# Editing a minibinder against an octanoyltransferase

This site poses a problem of mixed chemistry. Arginines and a histidine lie alongside loops bearing proline, leucine and tyrosine, so a binder has to accommodate charge, exposed backbone and greasy surface with a single face. The target is an octanoyltransferase from Candidatus Marinimicrobia, and the binder is an 86-residue minibinder. All structures and binding outcomes here are computer predictions, with nothing measured at the bench.

Target sequence: MKTLTLWTPGLVEYGKAWDAQKQIHALRREGKIGDTLILLEHPHVYTIGRHGDRSNILFDEEMLREKGISVYHIDRGGDVTYHGPGQLVGYPIFHYKNLGFSTRRFVHSIEEVVIITLARFGLTAKRDPLYPGVWVGLNKICAIGLRVIDGVSMHGFALNLRTDPAYFGGIIACGIQNRGVTSMEKEIEKQGNPLPDQKTVISELTTTFKKVYGFHRIQSFSDTSSVPGLS

Starting binder: MSEAEKAKKFIKENMGVDPNYPPLSPEEIVEVVMPQANALDPPSEMFEELKKKMKKLAKESKTEDEFIERLAPLLDEFLEKLEKAN

Computed backbone of the complex, before any changes:
Amino acid sequence: MKTLTLWTPGLVEYGKAWDAQKQIHALRREGKIGDTLILLEHPHVYTIGRHGDRSNILFDEEMLREKGISVYHIDRGGDVTYHGPGQLVGYPIFHYKNLGFSTRRFVHSIEEVVIITLARFGLTAKRDPLYPGVWVGLNKICAIGLRVIDGVSMHGFALNLRTDPAYFGGIIACGIQNRGVTSMEKEIEKQGNPLPDQKTVISELTTTFKKVYGFHRIQSFSDTSSVPGLS
Amino acid sequence: MSEAEKAKKFIKENMGVDPNYPPLSPEEIVEVVMPQANALDPPSEMFEELKKKMKKLAKESKTEDEFIERLAPLLDEFLEKLEKAN
Repeated sequence: MKTLTLWTPGLVEYGKAWDAQKQIHALRREGKIGDTLILLEHPHVYTIGRHGDRSNILFDEEMLREKGISVYHIDRGGDVTYHGPGQLVGYPIFHYKNLGFSTRRFVHSIEEVVIITLARFGLTAKRDPLYPGVWVGLNKICAIGLRVIDGVSMHGFALNLRTDPAYFGGIIACGIQNRGVTSMEKEIEKQGNPLPDQKTVISELTTTFKKVYGFHRIQSFSDTSSVPGLS
Repeated sequence: MSEAEKAKKFIKENMGVDPNYPPLSPEEIVEVVMPQANALDPPSEMFEELKKKMKKLAKESKTEDEFIERLAPLLDEFLEKLEKAN
């Protein structure tokens, strides 16, 4: 029986969540725990991936302090991105090789999970023919960036539920032309439909993860004292 | 199907970049392939080596078709090395 552990701790400071990811990742690599999906939010943060640079953040130190934005240099793939309230961040810490995925197929499957989930809410999302992530038209609704070690992933995706687009104005998306950002709130409002609450979006995401990866059971936790291997 | 069209199909299917959309120069193709490669979390040396080889290929190729045909096996080699490293 294949169980997905789901952890939904709410709003968590980026550094603490990163430490938790590292601990869960190590335990998964050792086979001491099963596949774990973390779904959460962060306070305002810019993260600089392995090939990013501080110069891609347009705000100086004073502006970052005024806006309450922390900055982290981290070990994920990709460049600079933003997380903040209203963005649902997902960290699949999966032994994806054991699930039968190559690295490429696994990245593709994360995009597919998000696309399927958004269709449940009436949004037609797709991959862009040039740029990574999940898009509605020419606007990115979900960023994807992973770290993989020994067939086990960490980091993941960031889905804009009701994310404030102004914070994306403080970063440079190098090489991307004629593209923007959007959110579920913005796209669903265009349809005249009510925005689903985060709990509903988490429920649909989790169901889609279960189906795509063939999990038979979901074991859910909402605080750190209950997550296997993490205390 | 021409060799160029086979190569374009490979690139689209394996790197997520459609070389036919929009029309892109070889240099522009380098710029859009690198973010897609980065999404696969390559080791930094492998990532920089790929970028260097792609830029050299863009400069050396006489036609877009020549660039594309030579790009596909370069990317295939990158993906094979990446899978072994992971």

## 1. P22M

The P22M form of the binder is predicted to grip the target more tightly than the starting design, and the edit is kept. Proline in this binder loop rests against the target's L130, whereas methionine only grazes it. The binder's Y21 now reaches L130, however, so removing the rigid proline may let the loop settle better.

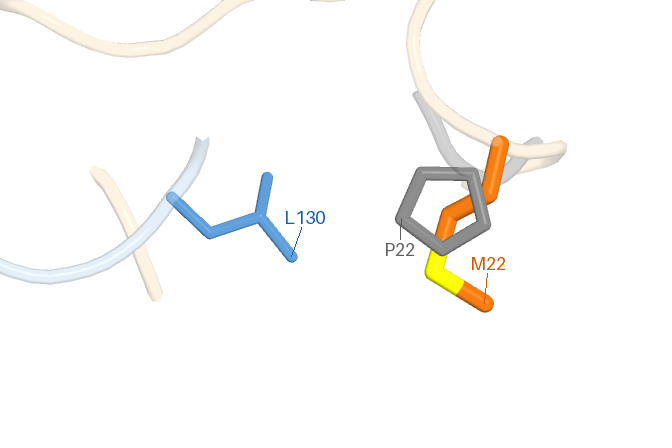
P22M beside the target's L130, with the old side chain gray, the new one orange and target residues blue. In every panel, a dashed line is a polar contact in that particular model; the text goes by what most predictions agree on, which may be fewer bonds.

## 2. Y21F

Versus the best design so far, the Y21F variant is probably the weaker binder, so tyrosine stays. Either ring lies against the target's P129 and L130. Elsewhere, the binder's D41 loses side-chain packing with the target's V148, but the local contacts do not explain why the hydroxyl matters.

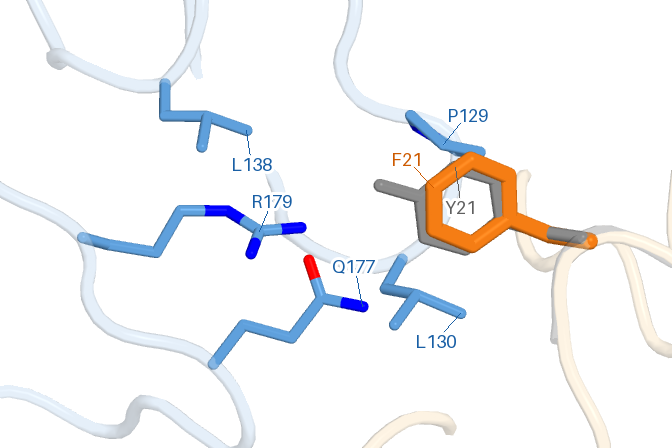
Y21F with the target's P129, L130, L138, Q177 and R179.

## 3. S44D

The S44D binder is computed to bind more strongly than the best design so far, and takes its place. Serine in the binder's third helix hardly reaches the target's R50 and H51. Aspartate forms a salt bridge with R50 and a hydrogen bond to H51, and the binder's N38 also gains a hydrogen bond to H51. A carboxylate seems well matched to this basic patch.

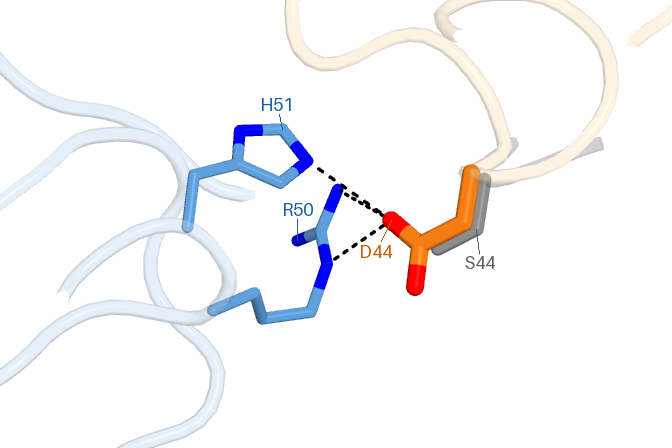
S44D with the target's R50 and H51.

## 4. E13D

With E13D, predicted binding comes out about equal to the best design so far, and the edit is dropped. Glutamate in the binder's first helix has no lasting target contact, and aspartate merely brushes the target's R104.

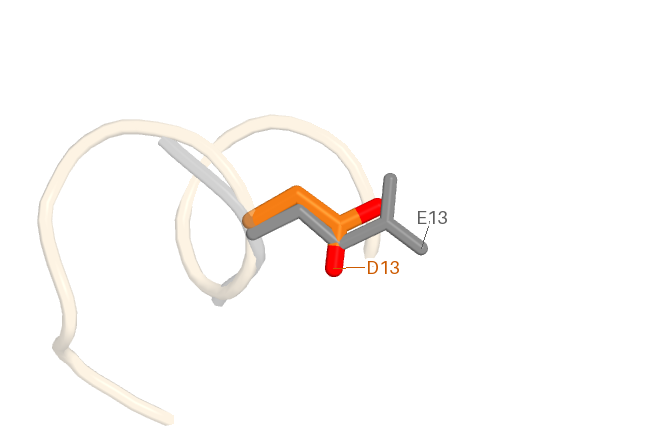
E13D, with no target residue near enough to draw.

## 5. P42K

The P42K form is predicted to grip the target far less tightly, and is discarded. The backbone of the binder's loop residue P42 hydrogen-bonds to the target's R50. With lysine, no reliable bound arrangement emerges, so there are no new contacts to read. Losing proline's rigidity and placing a positive charge near an arginine are both plausible causes.

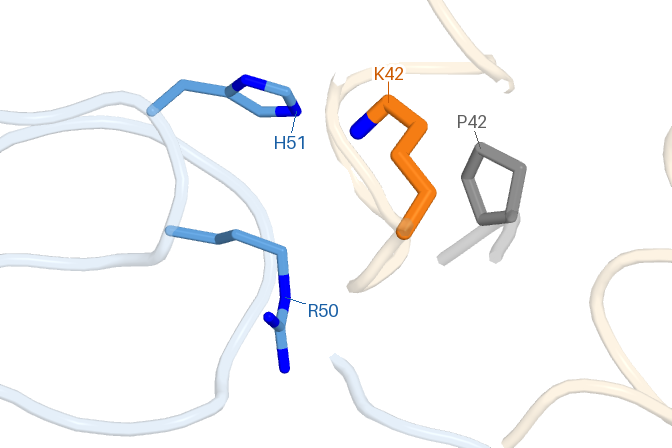
P42K with the target's R50 and H51.

## 6. M22Q

Against the best design so far, the M22Q variant is probably an equally good binder, and methionine stays. Both side chains only skim the target's L130. This fits the idea that the earlier gain comes from removing proline, with methionine itself adding little.

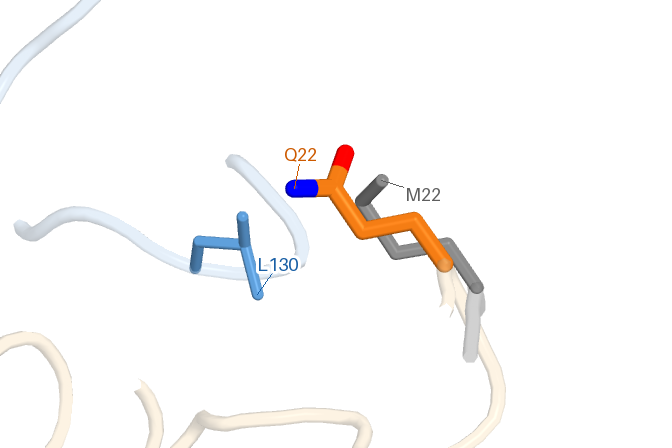
M22Q beside the target's L130.

## 7. Q36I

The Q36I binder is modelled as binding far more weakly than the best design so far, so glutamine stays. In the binder's second helix, Q36 hydrogen-bonds to the backbone of the target's L130 and leans on P132. Isoleucine keeps the P132 contact but cannot make that bond, and the binder's D41 again loses packing with the target's V148. This greasy loop apparently needs a polar partner for its backbone.

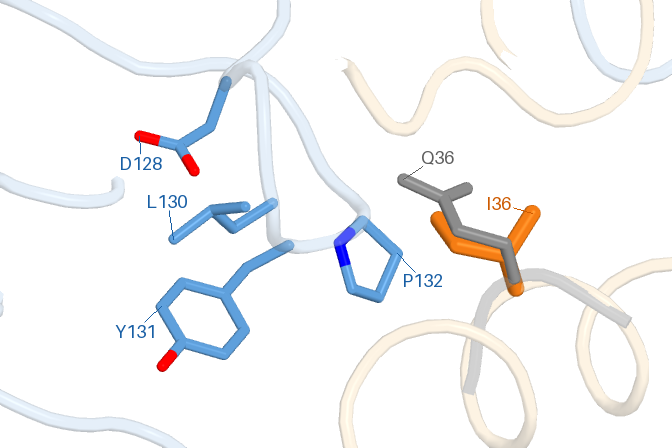
Q36I with the target's D128, L130, Y131 and P132.

## 8. N38G

With N38G, computed binding is about level with the best design so far, and the edit is not kept. Asparagine in the binder's second helix hydrogen-bonds to the target's H51, while glycine scarcely meets it. That bond appears dispensable.

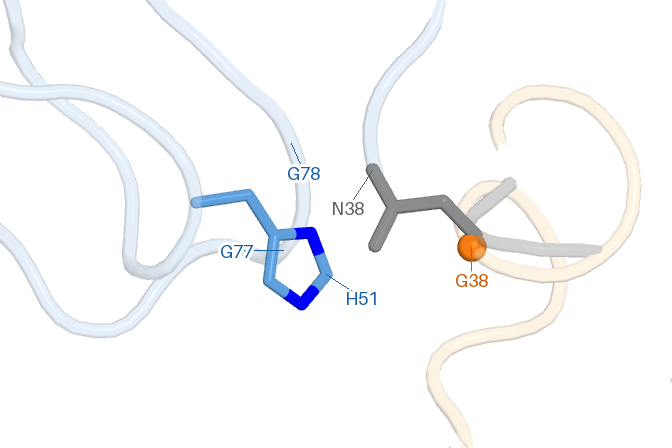
N38G with the target's H51, G77 and G78.

## 9. M22Q, Q36I and A39R

The form carrying M22Q, Q36I and A39R is predicted to hold the target less tightly, and none of the three is kept. The binder's Q22 settles against the target's L130. I36 meets the target's Y131 and P132 but again lacks the backbone hydrogen bond. In the same helix, A39 only grazes the target's V107 and P132, whereas arginine lies against V107 and forms a salt bridge with the target's E111.

The setback is smaller than with Q36I alone. Arginine may be compensating, but it is never tested by itself.

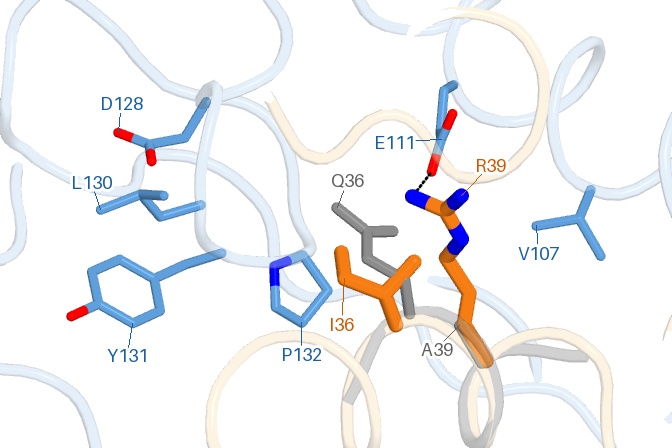
Q36I and A39R with the target's V107, E111, D128, L130, Y131 and P132.

## 10. D41N

Versus the best design so far, the D41N variant is probably the weaker binder, so aspartate stays. This binder loop residue forms a salt bridge with the target's R50, nestles against L146, R147 and V148, and hydrogen-bonds to the V148 backbone. Asparagine offers R50 a neutral hydrogen bond and touches the target's G77 and R147, giving up L146 and V148. The similar shape suggests that the missing charge is responsible.

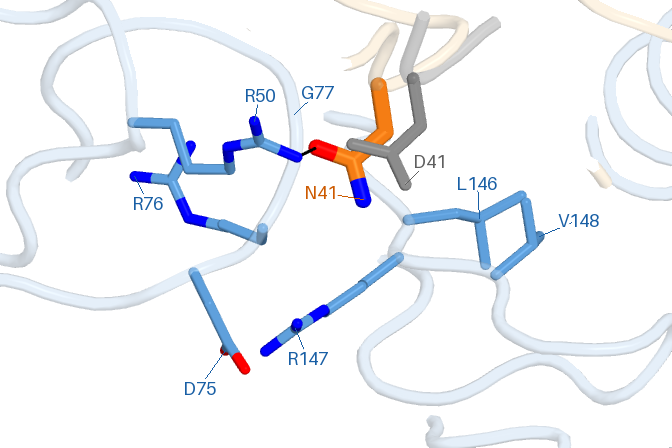
D41N with the target's R50, D75, R76, G77, L146, R147 and V148.

## 11. N86Q

The N86Q binder is expected to bind more strongly than the best design so far, and replaces it. At the binder's C terminus, both amides hydrogen-bond to the target's T103 and touch V148. Glutamine adds packing against T103 and a backbone-to-backbone hydrogen bond with the target's G151. The extra methylene may seat the tail better, although the binder's E83 loses its bond to the T103 backbone. The binder's V32 also picks up the target's I176.

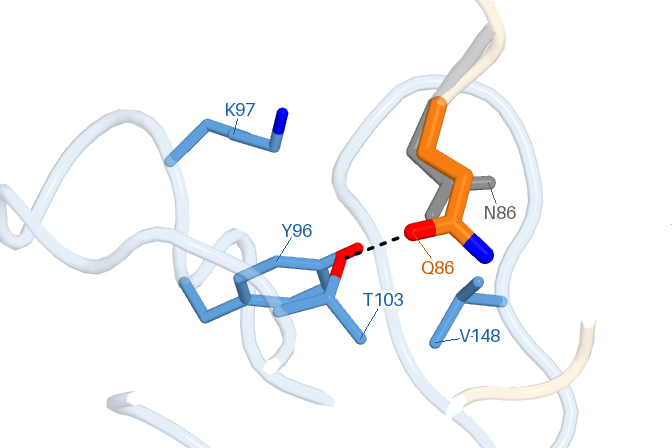
N86Q with the target's Y96, K97, T103 and V148.

## 12. V32Q

With V32Q, predicted binding falls far below the best design so far, and valine stays. From the binder's second helix, valine sits against the target's L130, Y131 and I176. Glutamine loses I176, and the binder's Q36 loses its hydrogen bond to the L130 backbone. A longer, polar side chain probably suits this hydrophobic cluster poorly and unsettles its neighbour.

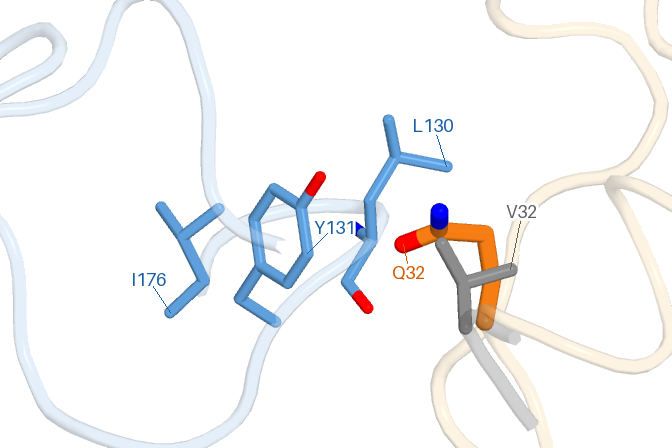
V32Q with the target's L130, Y131 and I176.

## 13. E48D

The E48D form is predicted to grip the target just as tightly, and the edit is left out. Glutamate in the binder's third helix has only a glancing contact with the target's H51, so little is lost when the shorter aspartate falls out of reach.

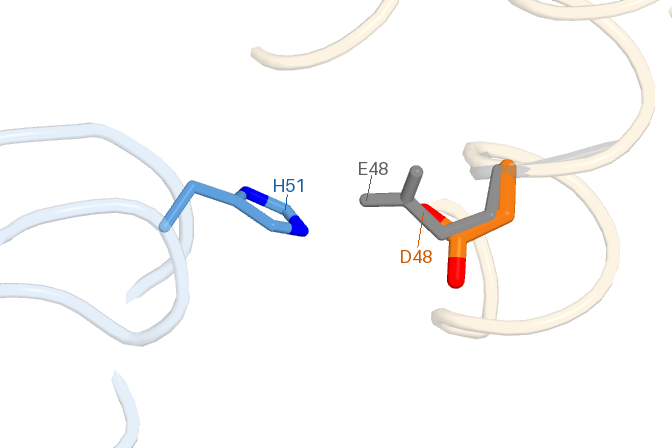
E48D near the target's H51.

## 14. E64Q

Compared with the best design so far, the E64Q variant is probably just as good a binder, and is not kept. Neither residue engages the target from this position in the binder's fourth helix, which likely makes the charge unimportant to the interface.

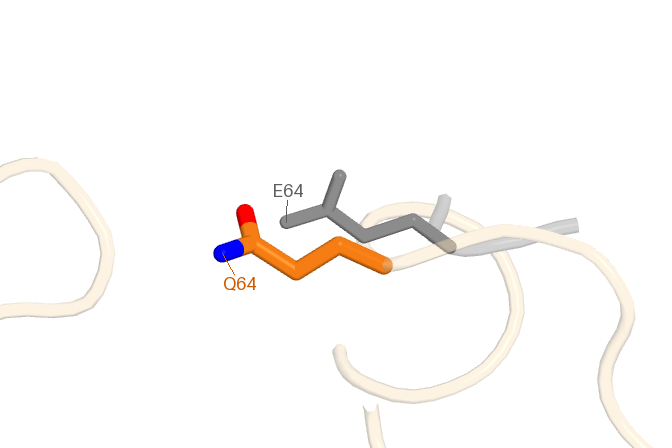
E64Q, with no target residue close enough to show.

## 15. L24V

The L24V binder is computed to bind more weakly than the best design so far, so leucine stays. From its binder loop, leucine lightly touches the target's L130 and I176. Valine reaches neither, and the binder's V32 loses I176 too. Leucine may help hold this hydrophobic cluster together.

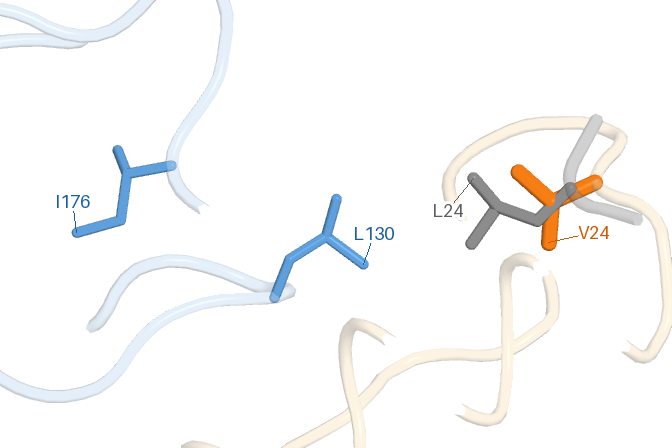
L24V with the target's L130 and I176.

## 16. D41G

With D41G, modelled binding comes out weaker than for the best design so far, and aspartate again stays. Here the binder's D41 forms salt bridges with the target's R50 and R147, besides its hydrogen bond to the V148 backbone. Glycine loses these and only brushes the target's L146 and V148. As with asparagine, the result points to a need for the carboxylate.

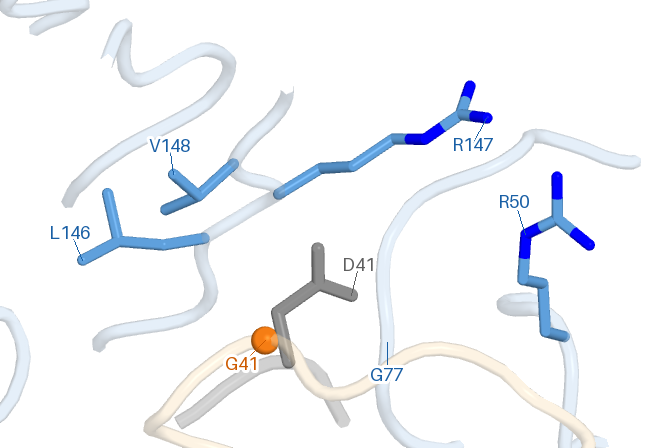
D41G with the target's R50, G77, L146, R147 and V148.

## 17. P19L, E31L and P35I

The form carrying P19L, E31L and P35I is predicted to grip the target more tightly, and all three edits are kept. The binder's loop position 19 makes no lasting target contact before or after. In the second helix, E31 only grazes the target's I176, whereas leucine rests on G175. Isoleucine at 35 keeps proline's contact with the target's P132 and adds Y131 and G175. Broader nonpolar contact is a plausible explanation, but no single edit can take the credit.

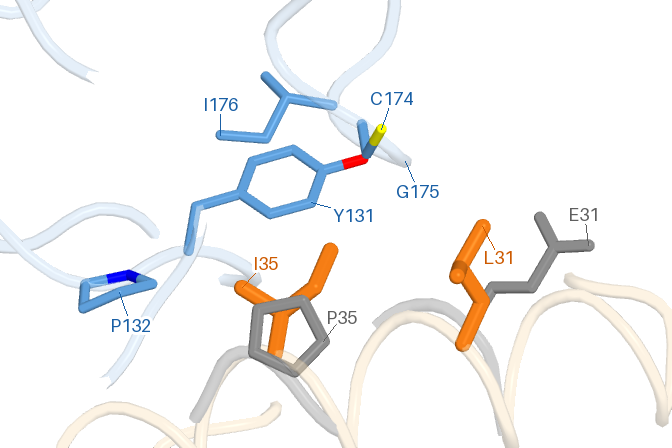
P35I and E31L with the target's Y131, P132, C174, G175 and I176.

## What this target wants

The best design overall is design 17, which carries P19L, P22M, E31L, P35I, S44D and N86Q. Its interface is modelled with confidence, and it is predicted to bind far better than the starting design.

Final binder: MSEAEKAKKFIKENMGVDLNYMPLSPEEIVLVVMIQANALDPPDEMFEELKKKMKKLAKESKTEDEFIERLAPLLDEFLEKLEKAQ

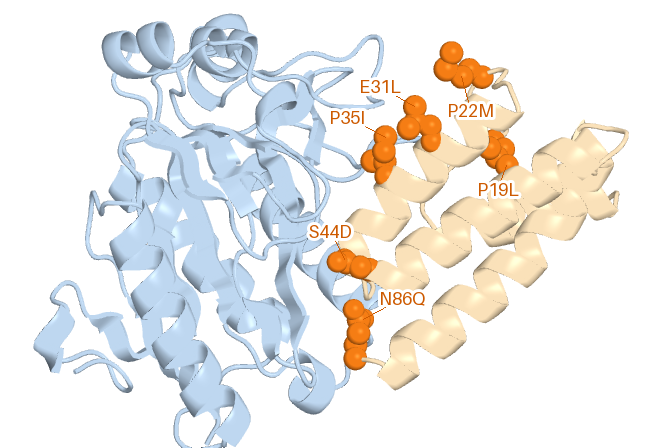
The final complex, with the target pale blue, the binder pale orange and side chains that differ from the start as orange spheres.

Near the target's R50, R147 and H51, the predictions favor aspartates at binder positions 41 and 44, with proline kept at 42. They disfavor removing the charge at 41 or putting lysine at 42.

Over the target's L130, Y131, P132, G175 and I176, they favor nonpolar side chains: valine at binder position 32, leucine at 24 and, as part of a combined change, leucine at 31 and isoleucine at 35. Polar groups have their place here too, with glutamine at 36 bonding to the target's backbone and tyrosine preferred to phenylalanine at 21. Glutamine at 32 and isoleucine at 36 are the edits most to avoid on this surface.

The predictions also favor methionine or glutamine over proline at binder position 22, and glutamine at 86 against the target's T103, V148 and G151. They are indifferent to the edits tried at binder positions 13, 38, 48 and 64.